# Mutating a minibinder against a GNAT family acetyltransferase

The target was an acetyltransferase (GNAT) family protein from Bacillota.

Target sequence: MQILLGTVTENDYAIIAHLKNKKDSEGLFEGEYYEDSLRRLRRIPNYNPDFEMIARTDEDEIVGHILLMEEMIINGEDLQRPLMIKSLSVKEDYREYGIGKALVEAVESRAKEAGYNEIIVEGEPEYFRSLGFVPLSNYSVEVPDDEDIDQFSIFLLWDSLDACPQGKLVLENI

Starting binder sequence: MVELLDAARAELRARNGELDVPEDLTADIDGTIVAFDIDPDPSRRPNPFRVTFPQDGLRIAVELPLRLPPR

Computed backbone of the complex, before any changes:
């Protein structure tokens, strides 16, 4: 099977919304909530389409999606700008092929090329540990009061950094 | 995969002044043969390189948004 990992285009937006086309136990479609969330993120001024990627089969079916957004860690006058994974989805029938890992690694390479130092993610800590992420609590980083630090993981893009992640993580208001 | 993609970018940059038309360009990166392609529509935004390599019974292609100096 051949998989293409590529940068999103606007023609892909409607198809991406169908990646989570499942009703939950409460009768709400995840796809509608998911589509609205992605639309909001794409309108934020710091959105960069280079950090929104899709996985596509040789039959032109979109089977995976990842989106990263730049966030802030503030420590007094010092400012760090990590990327944060805002979305990672793989169609259920295509799980088990390592497409999620491939998407994460593809954006890690793009992040390094763009000069970023770290990627943060909230949720699925065991999954992201398997991809080389470590607990964010290993660093002196505070998360917002209504968040649980044990749900956050971080990946350092370089073997050595001039400054470790330190300060208060500020998530975008959207 | 990250090291392979980083090395692929470095290979493209090193060849920028030597490449006339990189139709059959390949490189051996840590025992993996990587093929380099240019998007069939080169009028699209700049240098839409794609690298293809085998991994665990899959054929993986990755778009590289690499900007090369003008020739």
């Amino acid at each position: 099977m051949q998989i293409l990992l590529g940068t999103v285009t606007e023609n892909d937006y409607a198809i991406i919304a169908h990646l989570k086309n499942k009703k939950d136990s409460e009768g709400l479609f995840e796809g509608e909530y998911y589509e609205d969330s992605l639309r909001r993120l794409r309108r934020i001024p710091n959105y960069n389409p280079d950090f929104e990627m899709i996985a596509r089969t040789d039959e032109d079916e979109i089977v995976g999606h990842i989106l990263l957004m730049e966030e802030m860690i503030i420590n007094g006058e010092d400012l760090q700008r990590p990327l944060m994974i805002k979305s990672l989805s793989v169609k259920e029938d295509y799980r088990e092929y390592g497409i999620g890992k491939a998407l994460v690694e593809a954006v890690e390479s793009r992040a390094k090329e763009a000069g970023y130092n770290e990627i943060i993610v909230e949720g699925e800590p065991e999954y992201f540990r398997s991809l080389g992420f470590v607990p964010l609590s290993n660093y002196s980083v505070e998360v917002p009061d209504d968040e649980d630090i044990d749900q956050f993981s971080i990946f350092l893009l370089w073997d050595s950094l001039d400054a470790c992640p330190q300060g208060k993580l500020v998530l975008e208001n959207i | 995969m990250v090291e392979l993609l980083d090395a692929a970018r470095a290979e493209l940059r090193a060849r920028n002044g030597e490449l006339d038309v990189p139709e059959d360009l390949t490189a051996d990166i840590d025992g993996t043969i990587v093929a380099f392609d240019i998007d069939p529509d080169p009028s699209r935004r700049p240098n839409p390189f794609r690298v293809t390599f085998p991994q665990d019974g899959l054929r993986i292609a990755v778009e590289l948004p690499l900007r090369l100096p003008p020739r």

Every interface here was computed, and the effects on binding were predicted from those models, not measured.

## The binder's N-terminus and pairing strand

The first variant combined p.Met1Arg and p.Glu63Tyr, and it scored far below the starting design, our initial template. Binder Met1 had rested against Ala102 and Glu105 in a target helix, while Glu63, in the binder's fourth strand, had paired backbones with target Leu5. No reliable complex emerged, leaving the responsible mutation unknown.

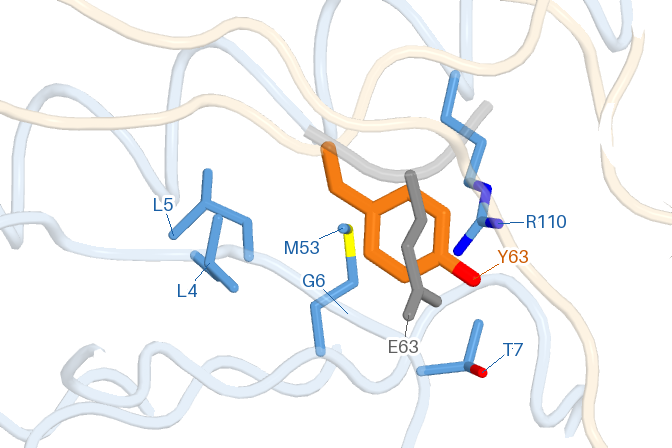
Position 63 is shown for p.Glu63Tyr, with the old side chain gray, the new one orange, and target residues including Leu5, Thr7 and Arg110 blue. Each close-up shows one of several predicted models, with close polar atoms joined by dashes; only those that persist from model to model count as bonds in the text.

With p.Met1Lys and p.Ile60Ala, predicted binding was greatly reduced. Ile60, also in the fourth strand, had packed against target Leu5. Shortening it while putting a charge at position 1 may have weakened hydrophobic packing, though the model was too uncertain to show this.

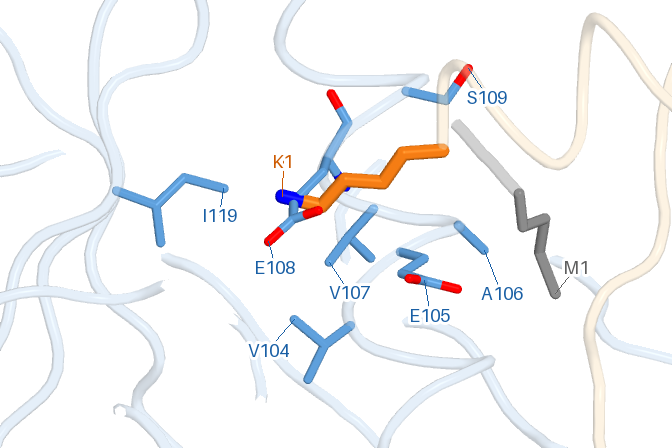
The p.Met1Lys mutation appears with target Glu105, Ala106 and Ser109.

Next came p.Val2Thr and p.Arg59Met, which left predicted binding essentially unchanged. In the binder's helix, Thr2 added hydrogen bonds to target Glu108 and the backbone of Glu105. On the strand, Met59 lost arginine's hydrogen bond to target Gln2 but kept the packing there, along with the backbone pairing to target Met1 and Ile3. Gains and losses may have cancelled, and the template stayed.

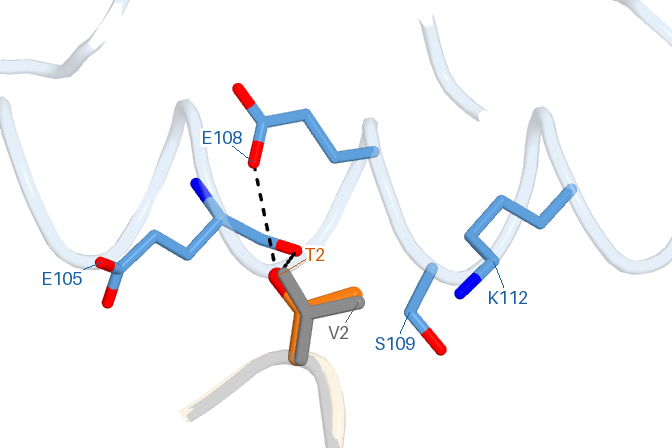
Target Glu105, Glu108, Ser109 and Lys112 are drawn around p.Val2Thr.

A variant carrying p.Arg9Asn, p.Arg50Ala and p.Ala61Gly fell far below the template. From the binder's helix, Arg9 had reached target Ser109 and Glu113, while Arg50 and Ala61, on its third and fourth strands, had lain against target Leu4. The variant could not be placed reliably. Shorter side chains and a flexible glycine in the paired strand were both plausible causes.

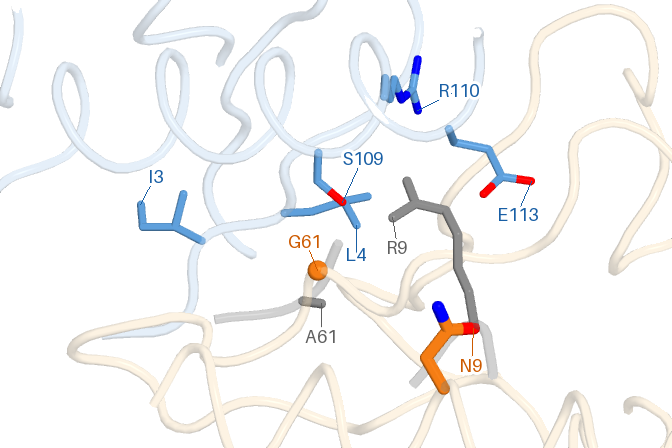
Here p.Arg9Asn and p.Ala61Gly appear with target Ile3, Leu4, Ser109 and Glu113.

## Around the binder's helix and third strand

The pair p.Ala8Val and p.Pro48Val improved predicted binding, and both entered the template. Neither position, in the helix and third strand respectively, steadily touched the target before or after. Valine suits a strand better than proline does, so the benefit may have come through the fold, although neither mutation was tested alone. Elsewhere, binder Gln55 gained a hydrogen bond to target Glu105, and binder Met1 reached target Ala106. Binder Val2 shifted from target Glu105 to Glu108, and binder Arg9 lost its packing against target Ser109.

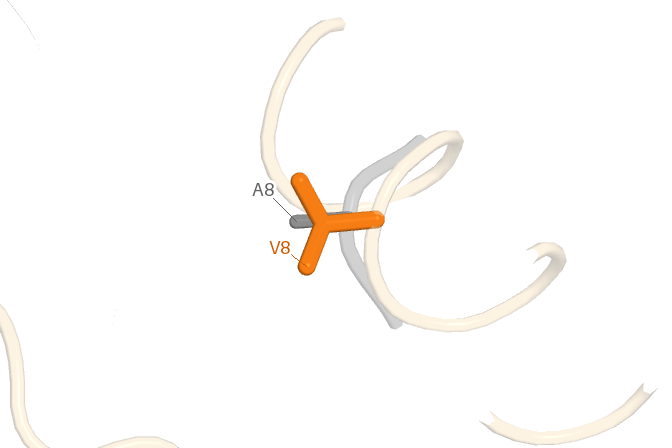
The p.Ala8Val site is shown, with no target residue near enough to draw.

On this new template, p.Arg9Asn, p.Arg50Asp and p.Gly57Ile sharply reduced predicted binding. The binder's long arginines had covered target Glu113 and Leu4, whereas its Gly57 had only grazed target Met1. Asparagine and aspartate may have lacked the reach, or isoleucine may have strained the start of the fourth strand. There was no dependable structure to decide between them.

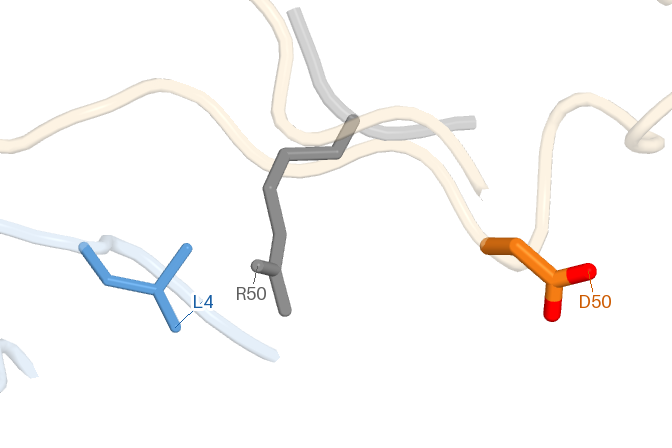
The p.Arg50Asp mutation is drawn beside target Leu4.

Together, p.Met1Asn, p.Ala61Ile and p.Leu66Trp scored far below the template. Binder Met1 had lain across target Ala102, Glu105 and Ala106, a patch that a short polar asparagine would probably cover poorly. The other mutations added bulk beside target Leu4 and in a loop skimming target Glu113. How that bulk fitted remained unresolved.

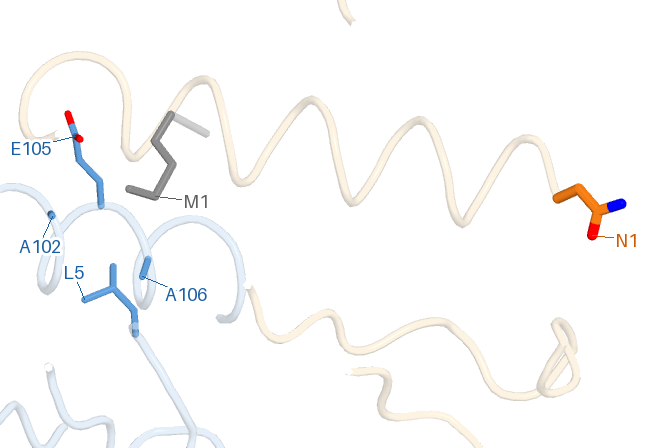
Target Leu5, Ala102, Glu105 and Ala106 accompany p.Met1Asn.

## Along the target's N-terminal strand

After p.Arg50Val and p.Arg59His, predicted binding was much reduced. The binder's arginines had leaned on target Leu4 and Gln2, respectively. Arginine offers a long aliphatic stem as well as a charge, and perhaps these replacements could not supply that surface. Their own contacts could not be established.

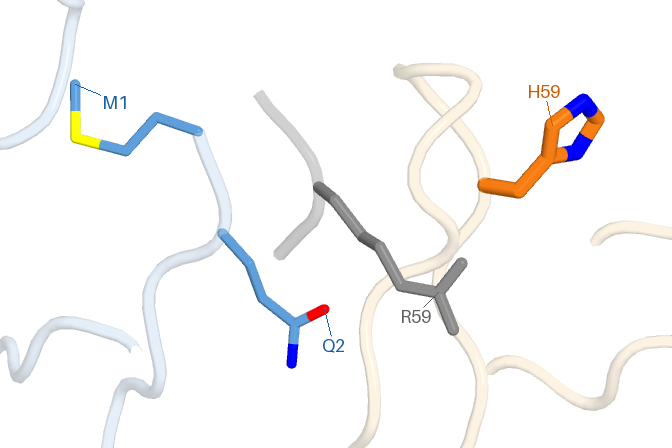
This view shows p.Arg59His with target Met1 and Gln2.

The combination of p.Gln55Lys, p.Leu58Val and p.Glu63Arg landed far below the template. Binder Gln55 had hydrogen-bonded to target Glu105, and binder Leu58 had nestled against target Met1 and Tyr97. With no trustworthy complex, we could only suspect that valine was too short, or that binder Arg63 was repelled by target Arg110.

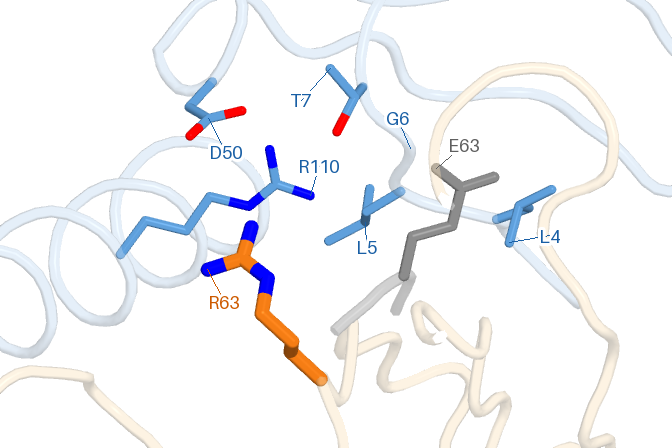
The p.Glu63Arg site appears with target Leu5, Thr7, Asp50 and Arg110.

Introducing p.Arg50Tyr and p.Gly57Val reduced predicted binding severely. The binder's placement became uncertain, so it was unclear whether tyrosine could take over the packing on target Leu4. As with isoleucine earlier, a branched residue at binder position 57 may have resisted a backbone shape that glycine allowed, but both variants also changed Arg50.

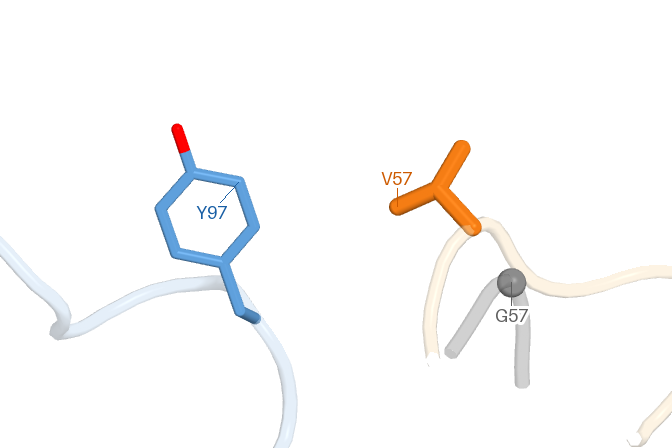
Target Tyr97 is shown next to p.Gly57Val.

The fourth-strand mutations p.Leu58Met, p.Val62Tyr and p.Glu63Gln gave a variant that scored below the template. Binder Met58 kept leucine's partners and added target Gly98, and binder Gln63 preserved glutamate's contacts. Binder Tyr62 traded target Leu5 for Met53, Ala106 and a hydrogen bond to Arg110. Meanwhile, binder Arg9 gained a salt bridge with target Glu113, but binder Arg50 left target Leu4. The larger ring may have shifted the sheet at a cost the new contacts did not repay.

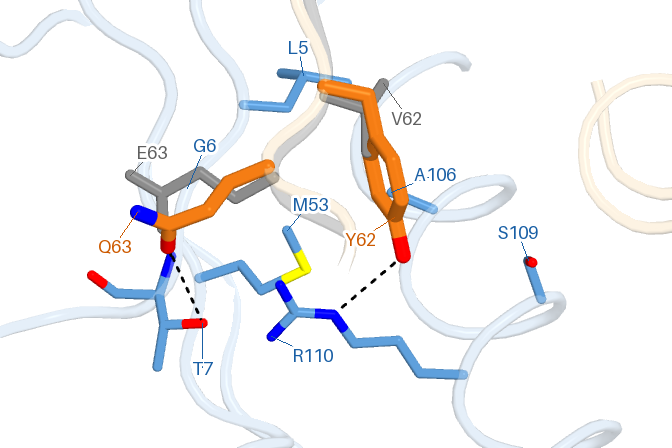
Both p.Glu63Gln and p.Val62Tyr are drawn with target Leu5, Met53, Ala106 and Arg110.

Predicted binding was heavily reduced by p.Asp6Trp, p.Leu58Ala and p.Ile60Tyr together. In the binder's helix, Trp6 replaced a salt bridge to target Lys112 with packing against target Lys112, Glu113 and Trp158. Binder Tyr60 spread from target Leu5 onto Ile3 and Ala102 as well, but binder Ala58 lost hold of target Met1 and Tyr97. Extra aromatic surface apparently could not make up for the lost charge pair and leucine packing.

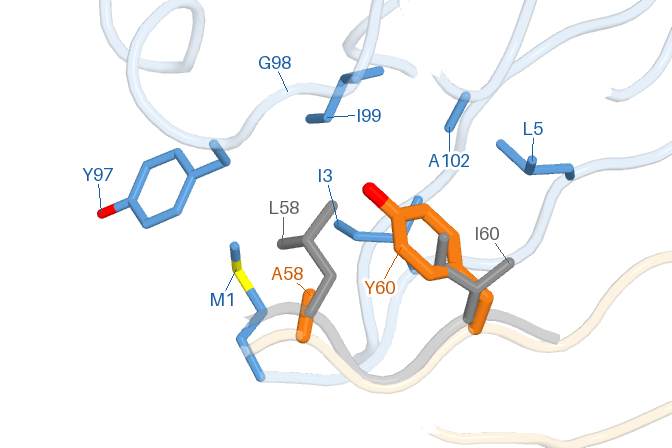
Target Met1, Ile3, Leu5, Tyr97 and Ala102 frame p.Ile60Tyr and p.Leu58Ala.

## The rim of the interface and the scaffold behind it

With p.Asp39Ala, p.Gln55Arg and p.Leu66Val, the variant scored above the template and replaced it. Binder Arg55 turned the hydrogen bond to target Glu105 into a salt bridge. Position 39, in the second strand, still made no steady contact, and position 66 still only brushed target Glu113, but neighbouring binder Arg67 gained hydrogen bonds with that glutamate. These gains may have outweighed losing binder Asp56's salt bridge to target Lys101 and binder Val62's packing on target Leu5. No single mutation could be credited.

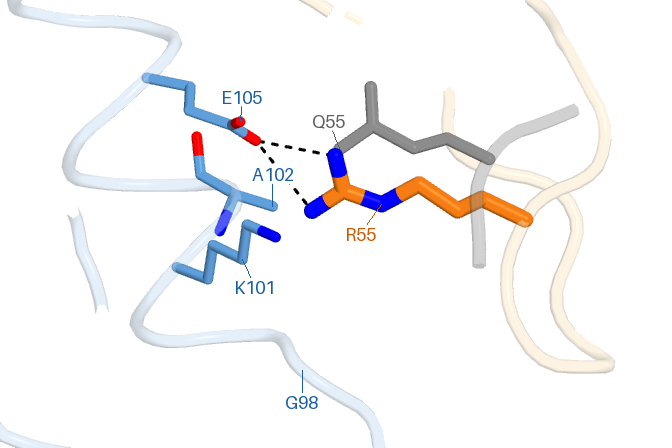
The p.Gln55Arg mutation is shown with target Gly98, Lys101, Ala102 and Glu105.

The second-strand mutations p.Asp37Ile and p.Ile38Val greatly reduced predicted binding. Neither original residue had steadily contacted the target, and the variant yielded no convincing complex, so contacts did not explain the result.

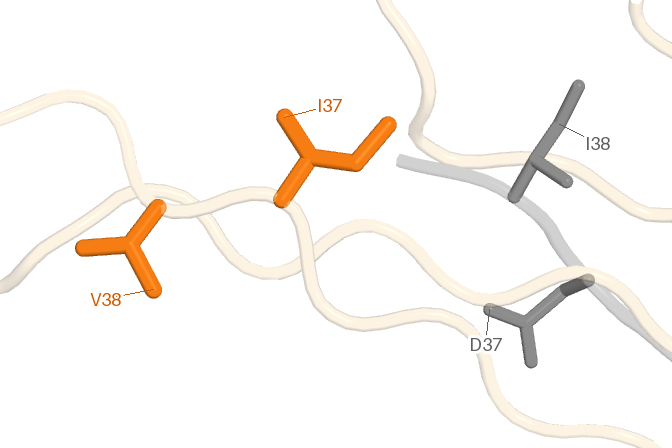
Here p.Ile38Val and p.Asp37Ile appear with no target residue in drawing range.

Pairing p.Leu25Lys with p.Pro54Glu put the variant far below the template. These positions, in the binder's first and third strands, had no lasting target partners. The new charges may have unsettled the fold, but the model was too doubtful to say.

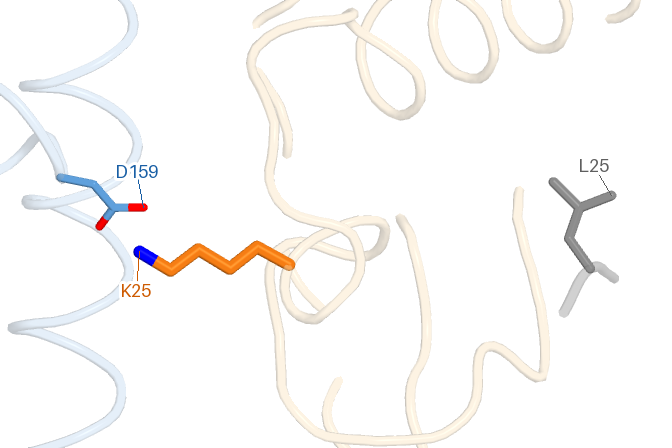
The p.Leu25Lys site is drawn with target Asp159.

When p.Leu4Phe and p.Ile29Val were made in the helix and first strand, predicted binding was reduced. Neither site engaged the target steadily, before or after. Binder Val62 regained target Leu5, but binder Arg55 now lay against target Lys101. Repulsion between those positive charges was a possible indirect cost.

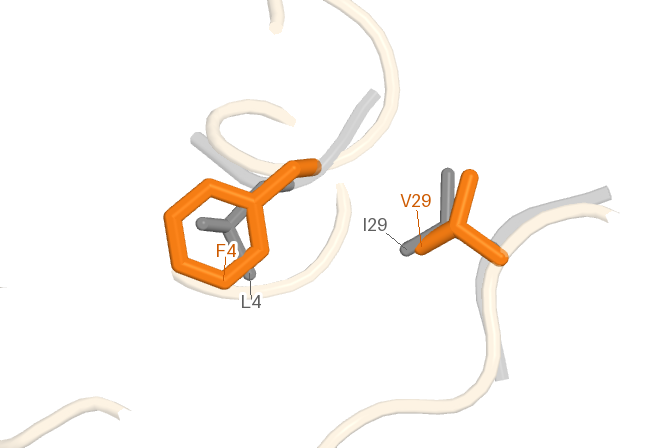
The mutations p.Leu4Phe and p.Ile29Val are shown, with no target residue close enough to include.

A variant with p.Glu11Gln, p.Leu25Lys and p.Pro54Glu scored far below the template. Binder Glu11, in the helix, had no steady target contact either. Neutralizing it did not rescue the other two mutations, and the arrangement of the complex again stayed uncertain.

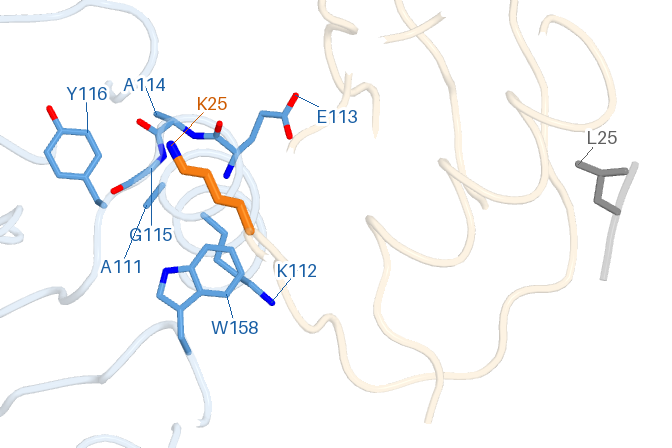
Target Lys112, Glu113, Tyr116 and Trp158 appear with p.Leu25Lys.

The set p.Asp56Met, p.Glu63Ser and p.Arg67Leu strongly reduced predicted binding. The binder's loop residue Asp56 had hardly met target Tyr97. Binder Glu63, however, had hydrogen-bonded to target Thr7 and formed a salt bridge with target Arg110, while binder Arg67 had covered target Glu113 and Ala114. Serine lacks glutamate's charge and reach, so this end of the interface may have loosened, though no reliable structure confirmed it.

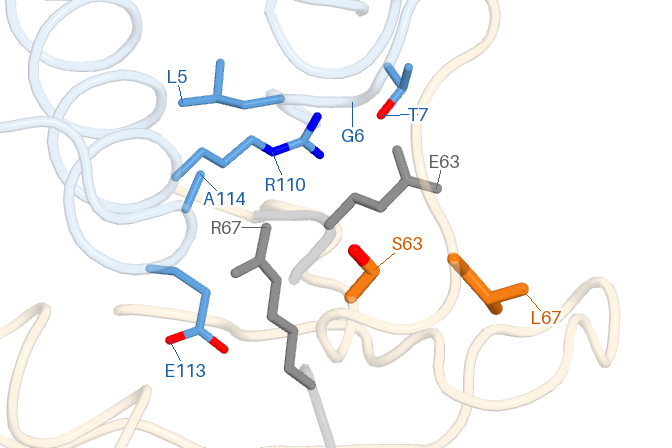
The mutations p.Glu63Ser and p.Arg67Leu are drawn with target Thr7, Arg110, Glu113 and Ala114.

## The whole interface

The best design carried p.Ala8Val, p.Asp39Ala, p.Pro48Val, p.Gln55Arg and p.Leu66Val. Its interface was confidently modelled, and its predicted binding was greatly improved over the start.

Final binder sequence: MVELLDAVRAELRARNGELDVPEDLTADIDGTIVAFDIAPDPSRRPNVFRVTFPRDGLRIAVELPVRLPPR

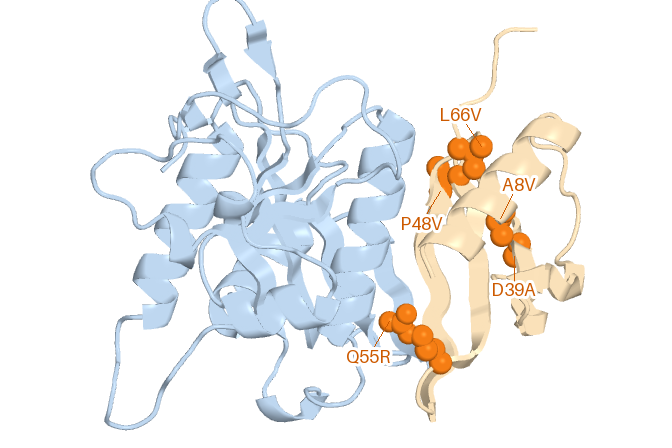
The whole complex shows the target in pale blue and the binder in pale orange, with side chains that differ from the start as orange spheres.

So what did this target want? The predictions favored a binder strand whose positions 59, 61 and 63 paired backbones with target Met1, Ile3 and Leu5. Around that pairing, they favored moderately sized hydrophobic side chains at binder Leu58 and Ile60, with a small Ala61 and a long Arg50 against target Leu4.

Along the target helix, the favored design packed with binder Met1, Val2 and Leu5 and offered complementary charges. Binder Arg55 and Arg13 met target Glu105 and Glu113, and binder Asp6 and Glu63 met target Lys112 and Arg110. The long side chains of binder Arg9 and Arg67 also covered target Glu113. Behind the interface, valines at binder positions 8 and 48 were favored as a pair.

The predictions disfavored variants that made binder Met1 polar, shortened Leu58 or Ile60, replaced Arg50 or Gly57, put tyrosine in the pairing strand, or added charges at positions 25 and 54. Those mutations always came with others, so each warning remained an inference. New contacts alone did not guarantee better predicted binding, especially when established packing or a salt bridge was given up for them.